The target was a stress-response A/B barrel domain-containing protein from Pezizomycotina: MEIHLIVLLQFKPETSPTVQHDVAAGFKALKENCIHPGTQKPYILSMKGVSIEGAQNGISHAFVSSFASFEDRDYFVKSDPAHIELVQNAKGYLDKVLVIDFTNGVLIKKL

The starting design was a 76-residue helical minibinder: SEEEEKKEAFKYALYVLSKVSDDPETGLRLGVGAAQNLGMSKDEVREVLEEAEKEADSENYEYYVKLMLEYLEENS

This is the structural model for those sequences.
Amino acid sequence: MEIHLIVLLQFKPETSPTVQHDVAAGFKALKENCIHPGTQKPYILSMKGVSIEGAQNGISHAFVSSFASFEDRDYFVKSDPAHIELVQNAKGYLDKVLVIDFTNGVLIKKL
Amino acid sequence: SEEEEKKEAFKYALYVLSKVSDDPETGLRLGVGAAQNLGMSKDEVREVLEEAEKEADSENYEYYVKLMLEYLEENS
């Protein structure tokens, strides 16, 4: 079972492209920088970034991450110091953050 | 409204998943998972997919939306 997290970012209008790029790079780097305190190893299974151009709502960036367990997802969200630091550094440049979390869908149709 | 918020979230998820999925079956499982987690009815899912199909501005996104519609129709 994999747990997925989609994070959608809307930057403030005055946020420069350089700052936007640096924040995006920071999210991608979380795959390497988020370390589980028990195993001392990276625990994010994947982290993929998407630029969204032409979005009417001003959402410009998305990141899709996956985790092996709800415990790992909860640690990421609530406790991971690399994630917390990234959010603290990015917070002043953002107008909106949307988060969607889910598990894989069950494709049960068998004829 | 809560219904409109769910639909908006699902529409964003469809776009993002069309971009990041490694293959069509993976994309389908993720899209179905997102709809299920948002608690969307079959009618709500169809409505969003039909709107997304009309608005699609790329072949990749259009293909993904049609794949989701095909799955939905086959599981009616």

The site was a largely hydrophobic face of the target's strands, including Ile6, Leu8, Val50, Ile52, Ala62, Ile100 and Phe102. It was bordered by Lys48, the Asn57 loop and the tail around Leu107. All structures and effects on binding were computational predictions, not measurements. Each step edited the binder and was compared with the working design, the best up to that point.

The first step made Val32→Ile/Asn75→Met, which the model said left the interface intact. In helix 2, Ile32 still lay against target Gly105 but lost Leu107, while Met75 in helix 4 found no steady partner. Binder Glu8 gained a salt bridge to target Lys96, but with no net benefit the edits were not kept.

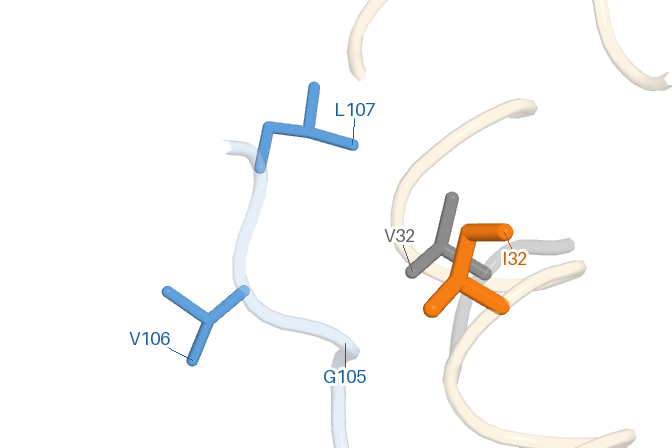
Val32→Ile beside target Gly105, Val106 and Leu107, with the old side chain gray, the new one orange and target residues blue. Here and below, any dashes link polar atoms that lie close in one sampled model; the text counts only contacts that most of the models share.

Swapping in Tyr12→Met/Tyr15→Trp gave a weaker predicted binder and was rejected. Both helix 1 positions kept their target partners, Leu8 and Ile59 for Met12 and Ile52 for Trp15. Binder Leu17 lost its contact with target Phe102, but the contacts offered no clear explanation.

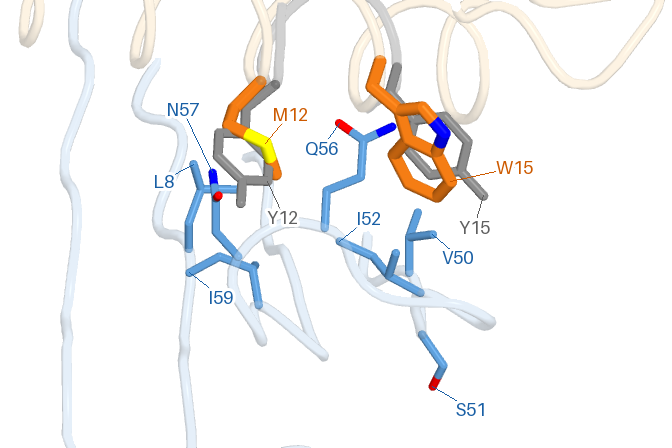
Tyr12→Met/Tyr15→Trp near target Leu8, Ile52 and Ile59.

Val16→Ile/Asp22→Glu probably left the binder holding the target far less tightly, and was discarded. Ile16, in helix 1, added target Leu8, Val50 and Ile52 to valine's contact with Ala62. In the following loop, Glu22 preserved the salt bridge to target Lys48, while binder Val32 lost target Leu107. More contacts evidently did not guarantee a better fit.

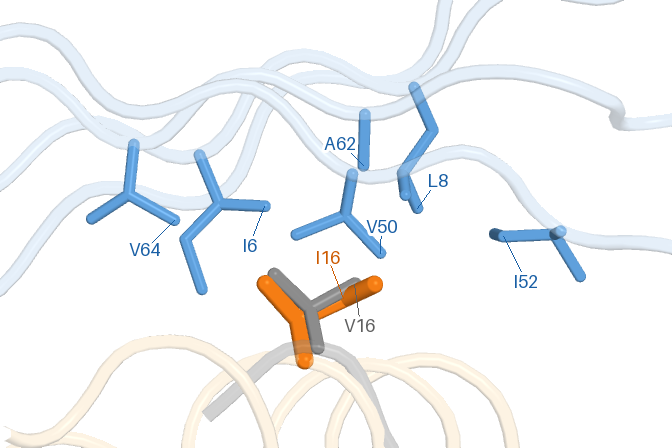
Val16→Ile among target Leu8, Val50, Ile52 and Ala62.

With Leu30→Lys, the model indicated a greatly weakened interface, and the edit was dropped. Leucine in helix 2 had rested on target His4 and Phe102, whereas the lysine variant could not be placed reliably on the target. Burying a charge may have been costly in this setting, though no dependable structure showed it.

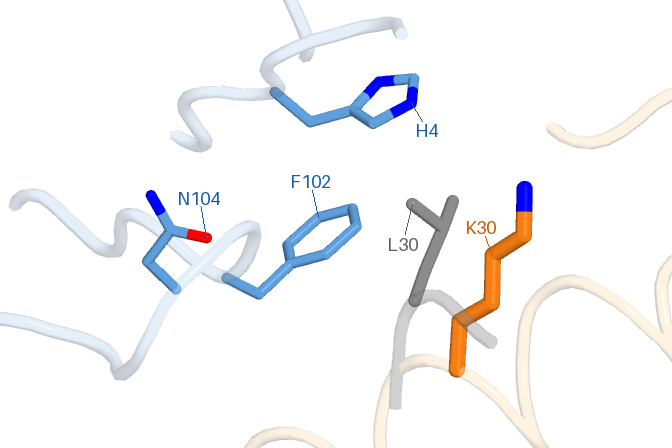
Leu30→Lys near target His4, Phe102 and Asn104.

Introducing Leu28→Ile/Glu74→Lys produced a binder predicted to be weaker, so neither edit was retained. Ile28 lost leucine's hold on target Leu107, as did nearby binder Val32. Position 74 in helix 4 had no steady target contact with either charge, which suggested that looser packing on the tail was responsible.

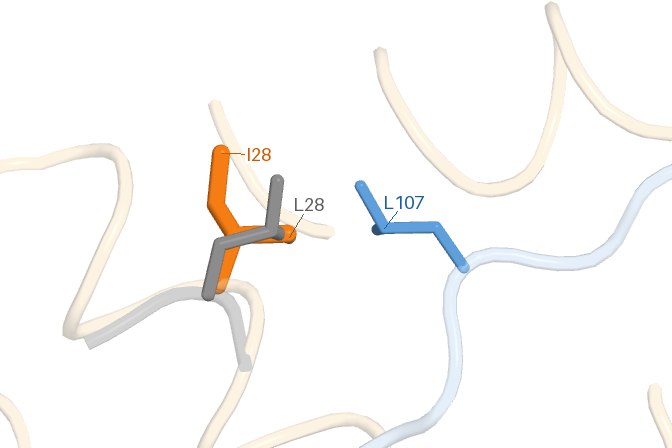
Leu28→Ile beside target Leu107.

Glu8→Met probably tightened binding, and it entered the working design. The helix 1 glutamate had hydrogen-bonded to target Asn57, whereas methionine only grazed Asn57 and Leu98, and binder Leu17 lost target Phe102. The contacts did not explain the gain, although removing a charge beside a hydrophobic surface may have helped.

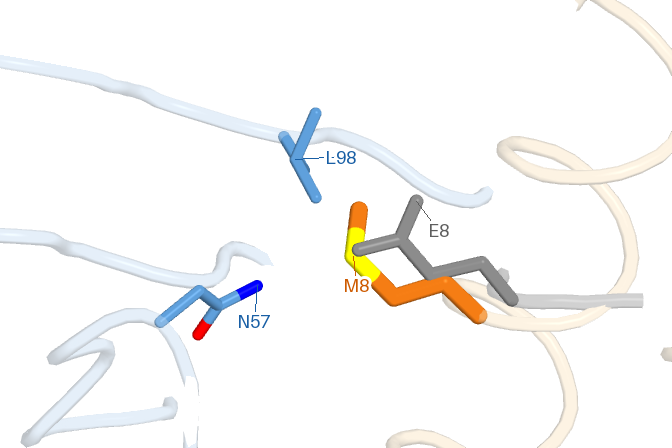
Glu8→Met near target Asn57 and Leu98.

For Tyr15→Arg/Tyr71→Trp, the model predicted a weaker interface, and both tyrosines stayed. Arg15 gave up the packing on target Ile52. Trp71, lacking tyrosine's hydroxyl, lost a hydrogen bond to the backbone of target Ile108 and only brushed Leu107. New contacts from binder Val16 to target Val50, and from binder Lys19 to the target Ser51 backbone, apparently did not compensate.

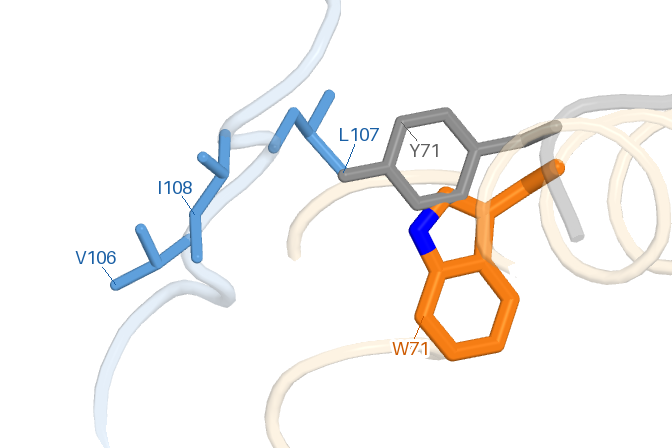
Tyr71→Trp beside target Val106, Leu107 and Ile108.

Putting in Leu30→Lys/Ala34→Val yielded a stronger predicted binder, and both edits were carried forward. Lys30 now packed on target His4 and Phe102 as leucine had, presumably through its aliphatic stem. One turn along helix 2, Val34 offered Phe102 more hydrophobic surface than alanine. Lysine's earlier failure therefore depended on context, but valine was never tested alone and Met8 had also arrived in the meantime.

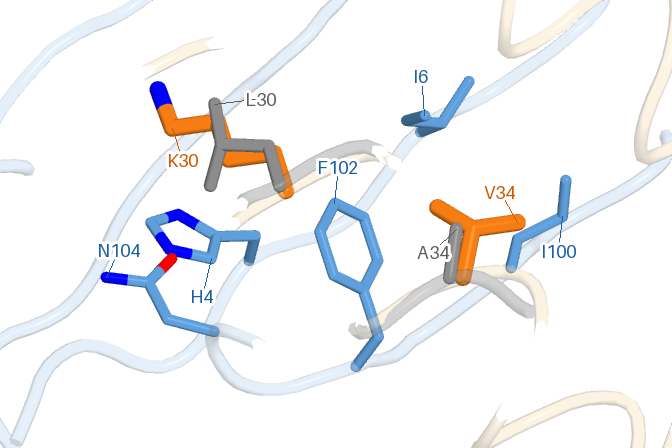
Leu30→Lys/Ala34→Val near target His4, Ile100 and Phe102.

Asn37→Ser probably made binding tighter still, and was adopted. Like asparagine, serine hydrogen-bonded to the backbone of target Asp101 and lay against Phe102. Binder Val34 now also reached target Ile100, suggesting that the shorter side chain let helix 2 settle more snugly against the strand.

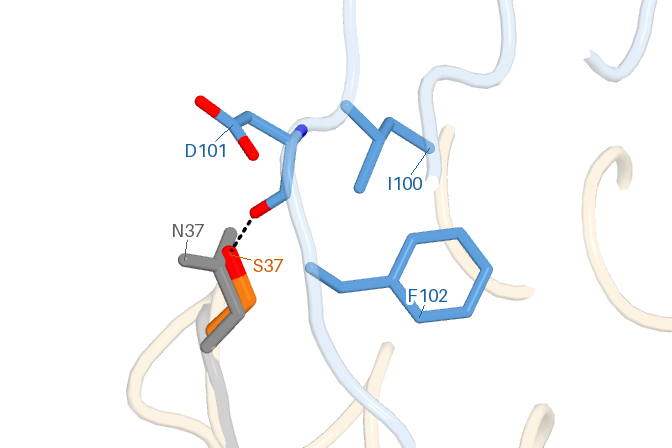
Asn37→Ser beside target Ile100, Asp101 and Phe102.

Asp22→Glu alone left the modelled interface about as strong as before, and aspartate was kept. Either carboxylate formed the salt bridge with target Lys48. This pointed to Ile16 as the likelier cause of the large loss in the third step, although the background had since changed.

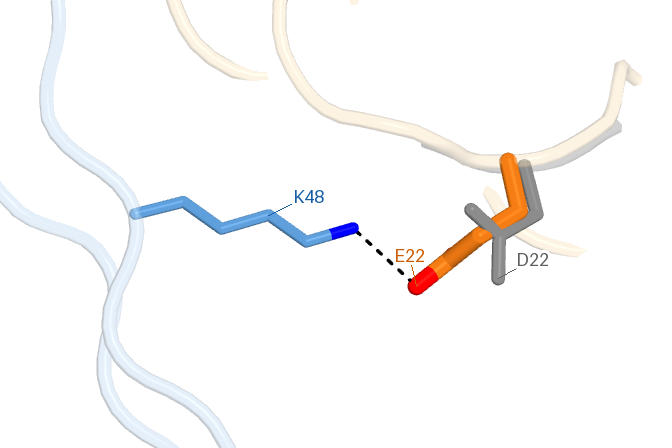
Asp22→Glu opposite target Lys48.

Substituting Lys19→Met/Arg29→Asn gave a binder expected to be weaker, and the pair was set aside. Met19 packed on target Val50 as lysine had. Asn29 retained the backbone-to-backbone hydrogen bond with target Gly105 but lost arginine's packing on Asn104 and Leu107, and binder Tyr71 lost its bond to target Ile108. A looser grip on the tail plausibly outweighed new contacts between binder Tyr12 and target Asn57.

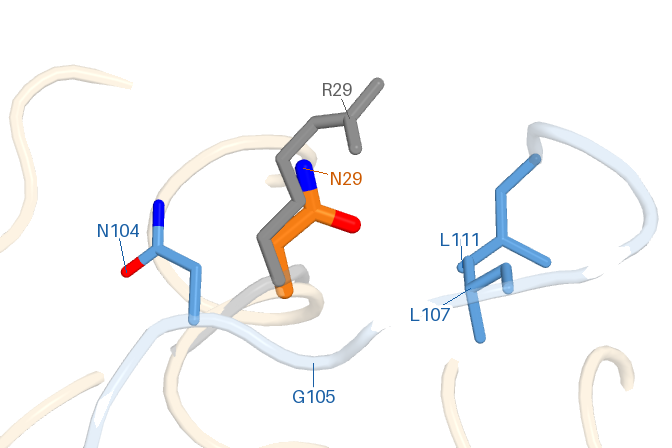
Arg29→Asn near target Asn104, Gly105 and Leu107.

Tyr12→Ile/Val32→Ile probably left binding about as tight, and was not taken up. Ile12 kept target Leu8 and Ile59 while exchanging Ile52 and Ala55 for Gln56, and Ile32 stayed on target Gly105. Binder Glu25 and Asn75 picked up target Leu107 and Ile108, respectively. An aromatic ring thus seemed dispensable at position 12 in this combination.

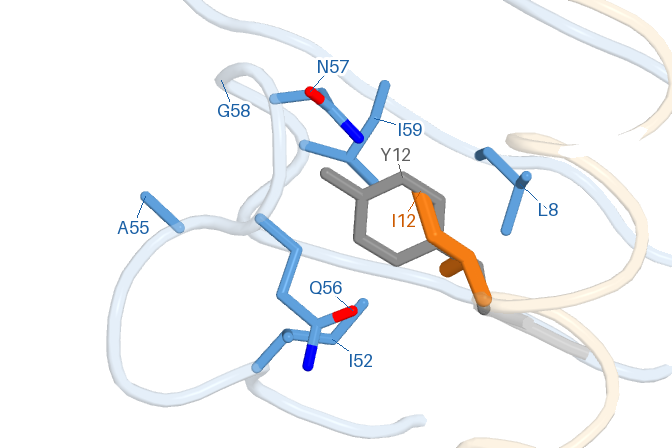
Tyr12→Ile among target Leu8, Ile52, Gln56 and Ile59.

For Val16→Leu/Lys19→Val, the model indicated a stronger interface, and both edits joined the working design. Where valine had touched only target Ala62, Leu16 also reached Ile6, Gly49, Val50, Phe63 and Val64. Val19 maintained the contact with target Val50. Binder Tyr12 gained packing and a hydrogen bond with target Asn57, while binder Leu17 lost target Ile6. Leucine branches farther from the backbone than isoleucine and may have fitted this hollow better, though neither was tested alone.

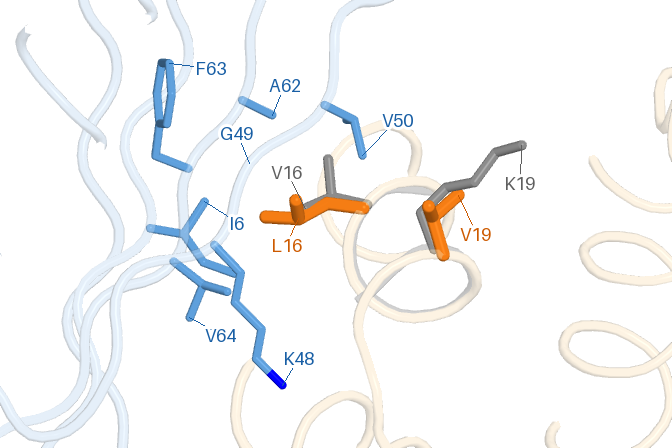
Val16→Leu/Lys19→Val against target Ile6, Val50, Ala62 and Val64.

With Val19→Met swapped in, predicted binding matched that of the working design, and valine remained. Methionine packed on target Val50 just as valine and lysine had. This tolerance hinted that position 16 mattered more in the preceding gain, and position 29 in the loss seen with Lys19→Met/Arg29→Asn.

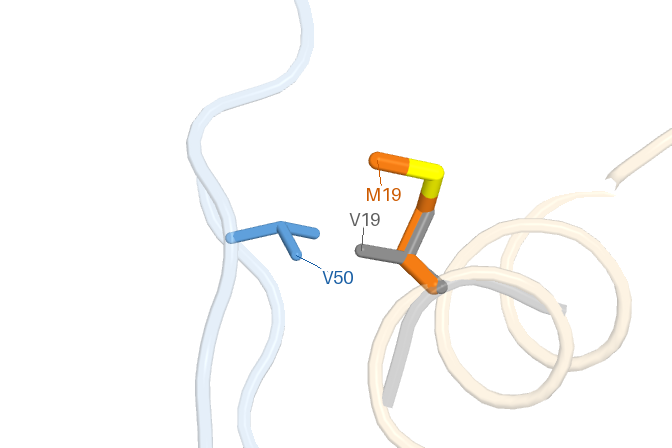
Val19→Met beside target Val50.

Met8→Ala probably left the strength of binding little changed, and methionine was retained. Met8 had by now come to rest on target Asn57, which alanine scarcely reached. Since that packing was expendable, the earlier benefit at this position more likely came from removing glutamate.

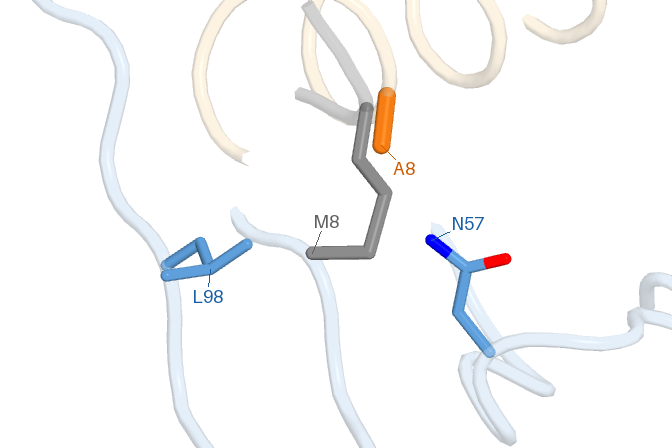
Met8→Ala near target Asn57 and Leu98.

Under Asp22→Glu/Met40→Leu, the model found the interface about as strong, and the working design stood. Glu22 made only glancing contact with target Lys48 in place of the salt bridge, and loop position 40 had no steady target contact as either residue. The salt bridge therefore appeared to contribute modestly at most.

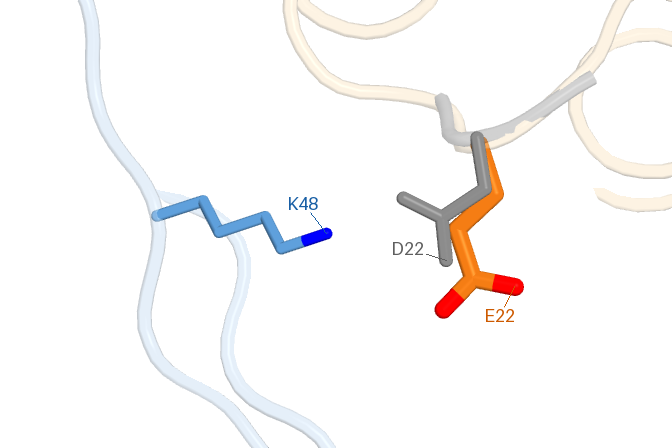
Asp22→Glu near target Lys48.

The best design overall carried Glu8→Met/Val16→Leu/Lys19→Val/Leu30→Lys/Ala34→Val/Asn37→Ser. Its interface was modelled with confidence, and it was predicted to bind far better than the starting design: SEEEEKKMAFKYALYLLSVVSDDPETGLRKGVGVAQSLGMSKDEVREVLEEAEKEADSENYEYYVKLMLEYLEENS

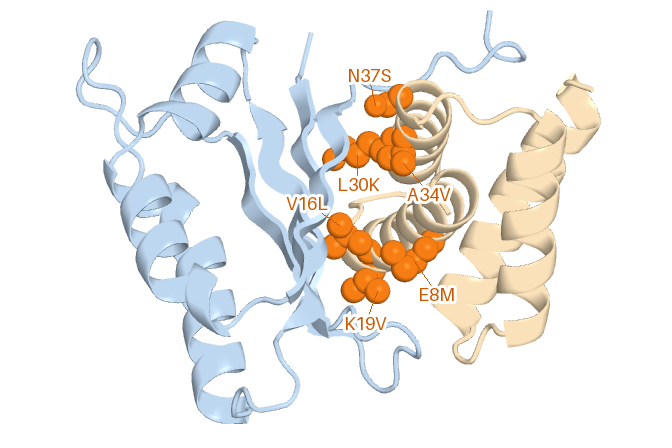
The final complex, with the target pale blue, the binder pale orange and side chains that differ from the start shown as orange spheres.

Taken together, the predictions favored well-shaped hydrophobic side chains on the target's strands, supported by hydrogen bonds to its backbone. In binder helix 1, this meant leucine at 16 over target Ala62 and its neighbors, tyrosine at 15 on Ile52, and tyrosine or possibly isoleucine at 12 on Leu8 and Ile59. Valine or methionine served at 19, and an uncharged residue at 8. In helix 2, the favored arrangement gathered Lys30, Val34 and a small, hydrogen-bonding Ser37 around target Phe102. The target's tail was best held by binder Leu28, the long side chain of Arg29 and the hydroxyl of Tyr71.

The predictions argued against lysine at 30 in the starting background. They also disfavored isoleucine at 16 or 28, asparagine at 29, tryptophan at 71 and replacement of Tyr15, although each of these was tested only alongside another edit. Changes at binder positions 22, 32, 40 and 75 offered no predicted advantage.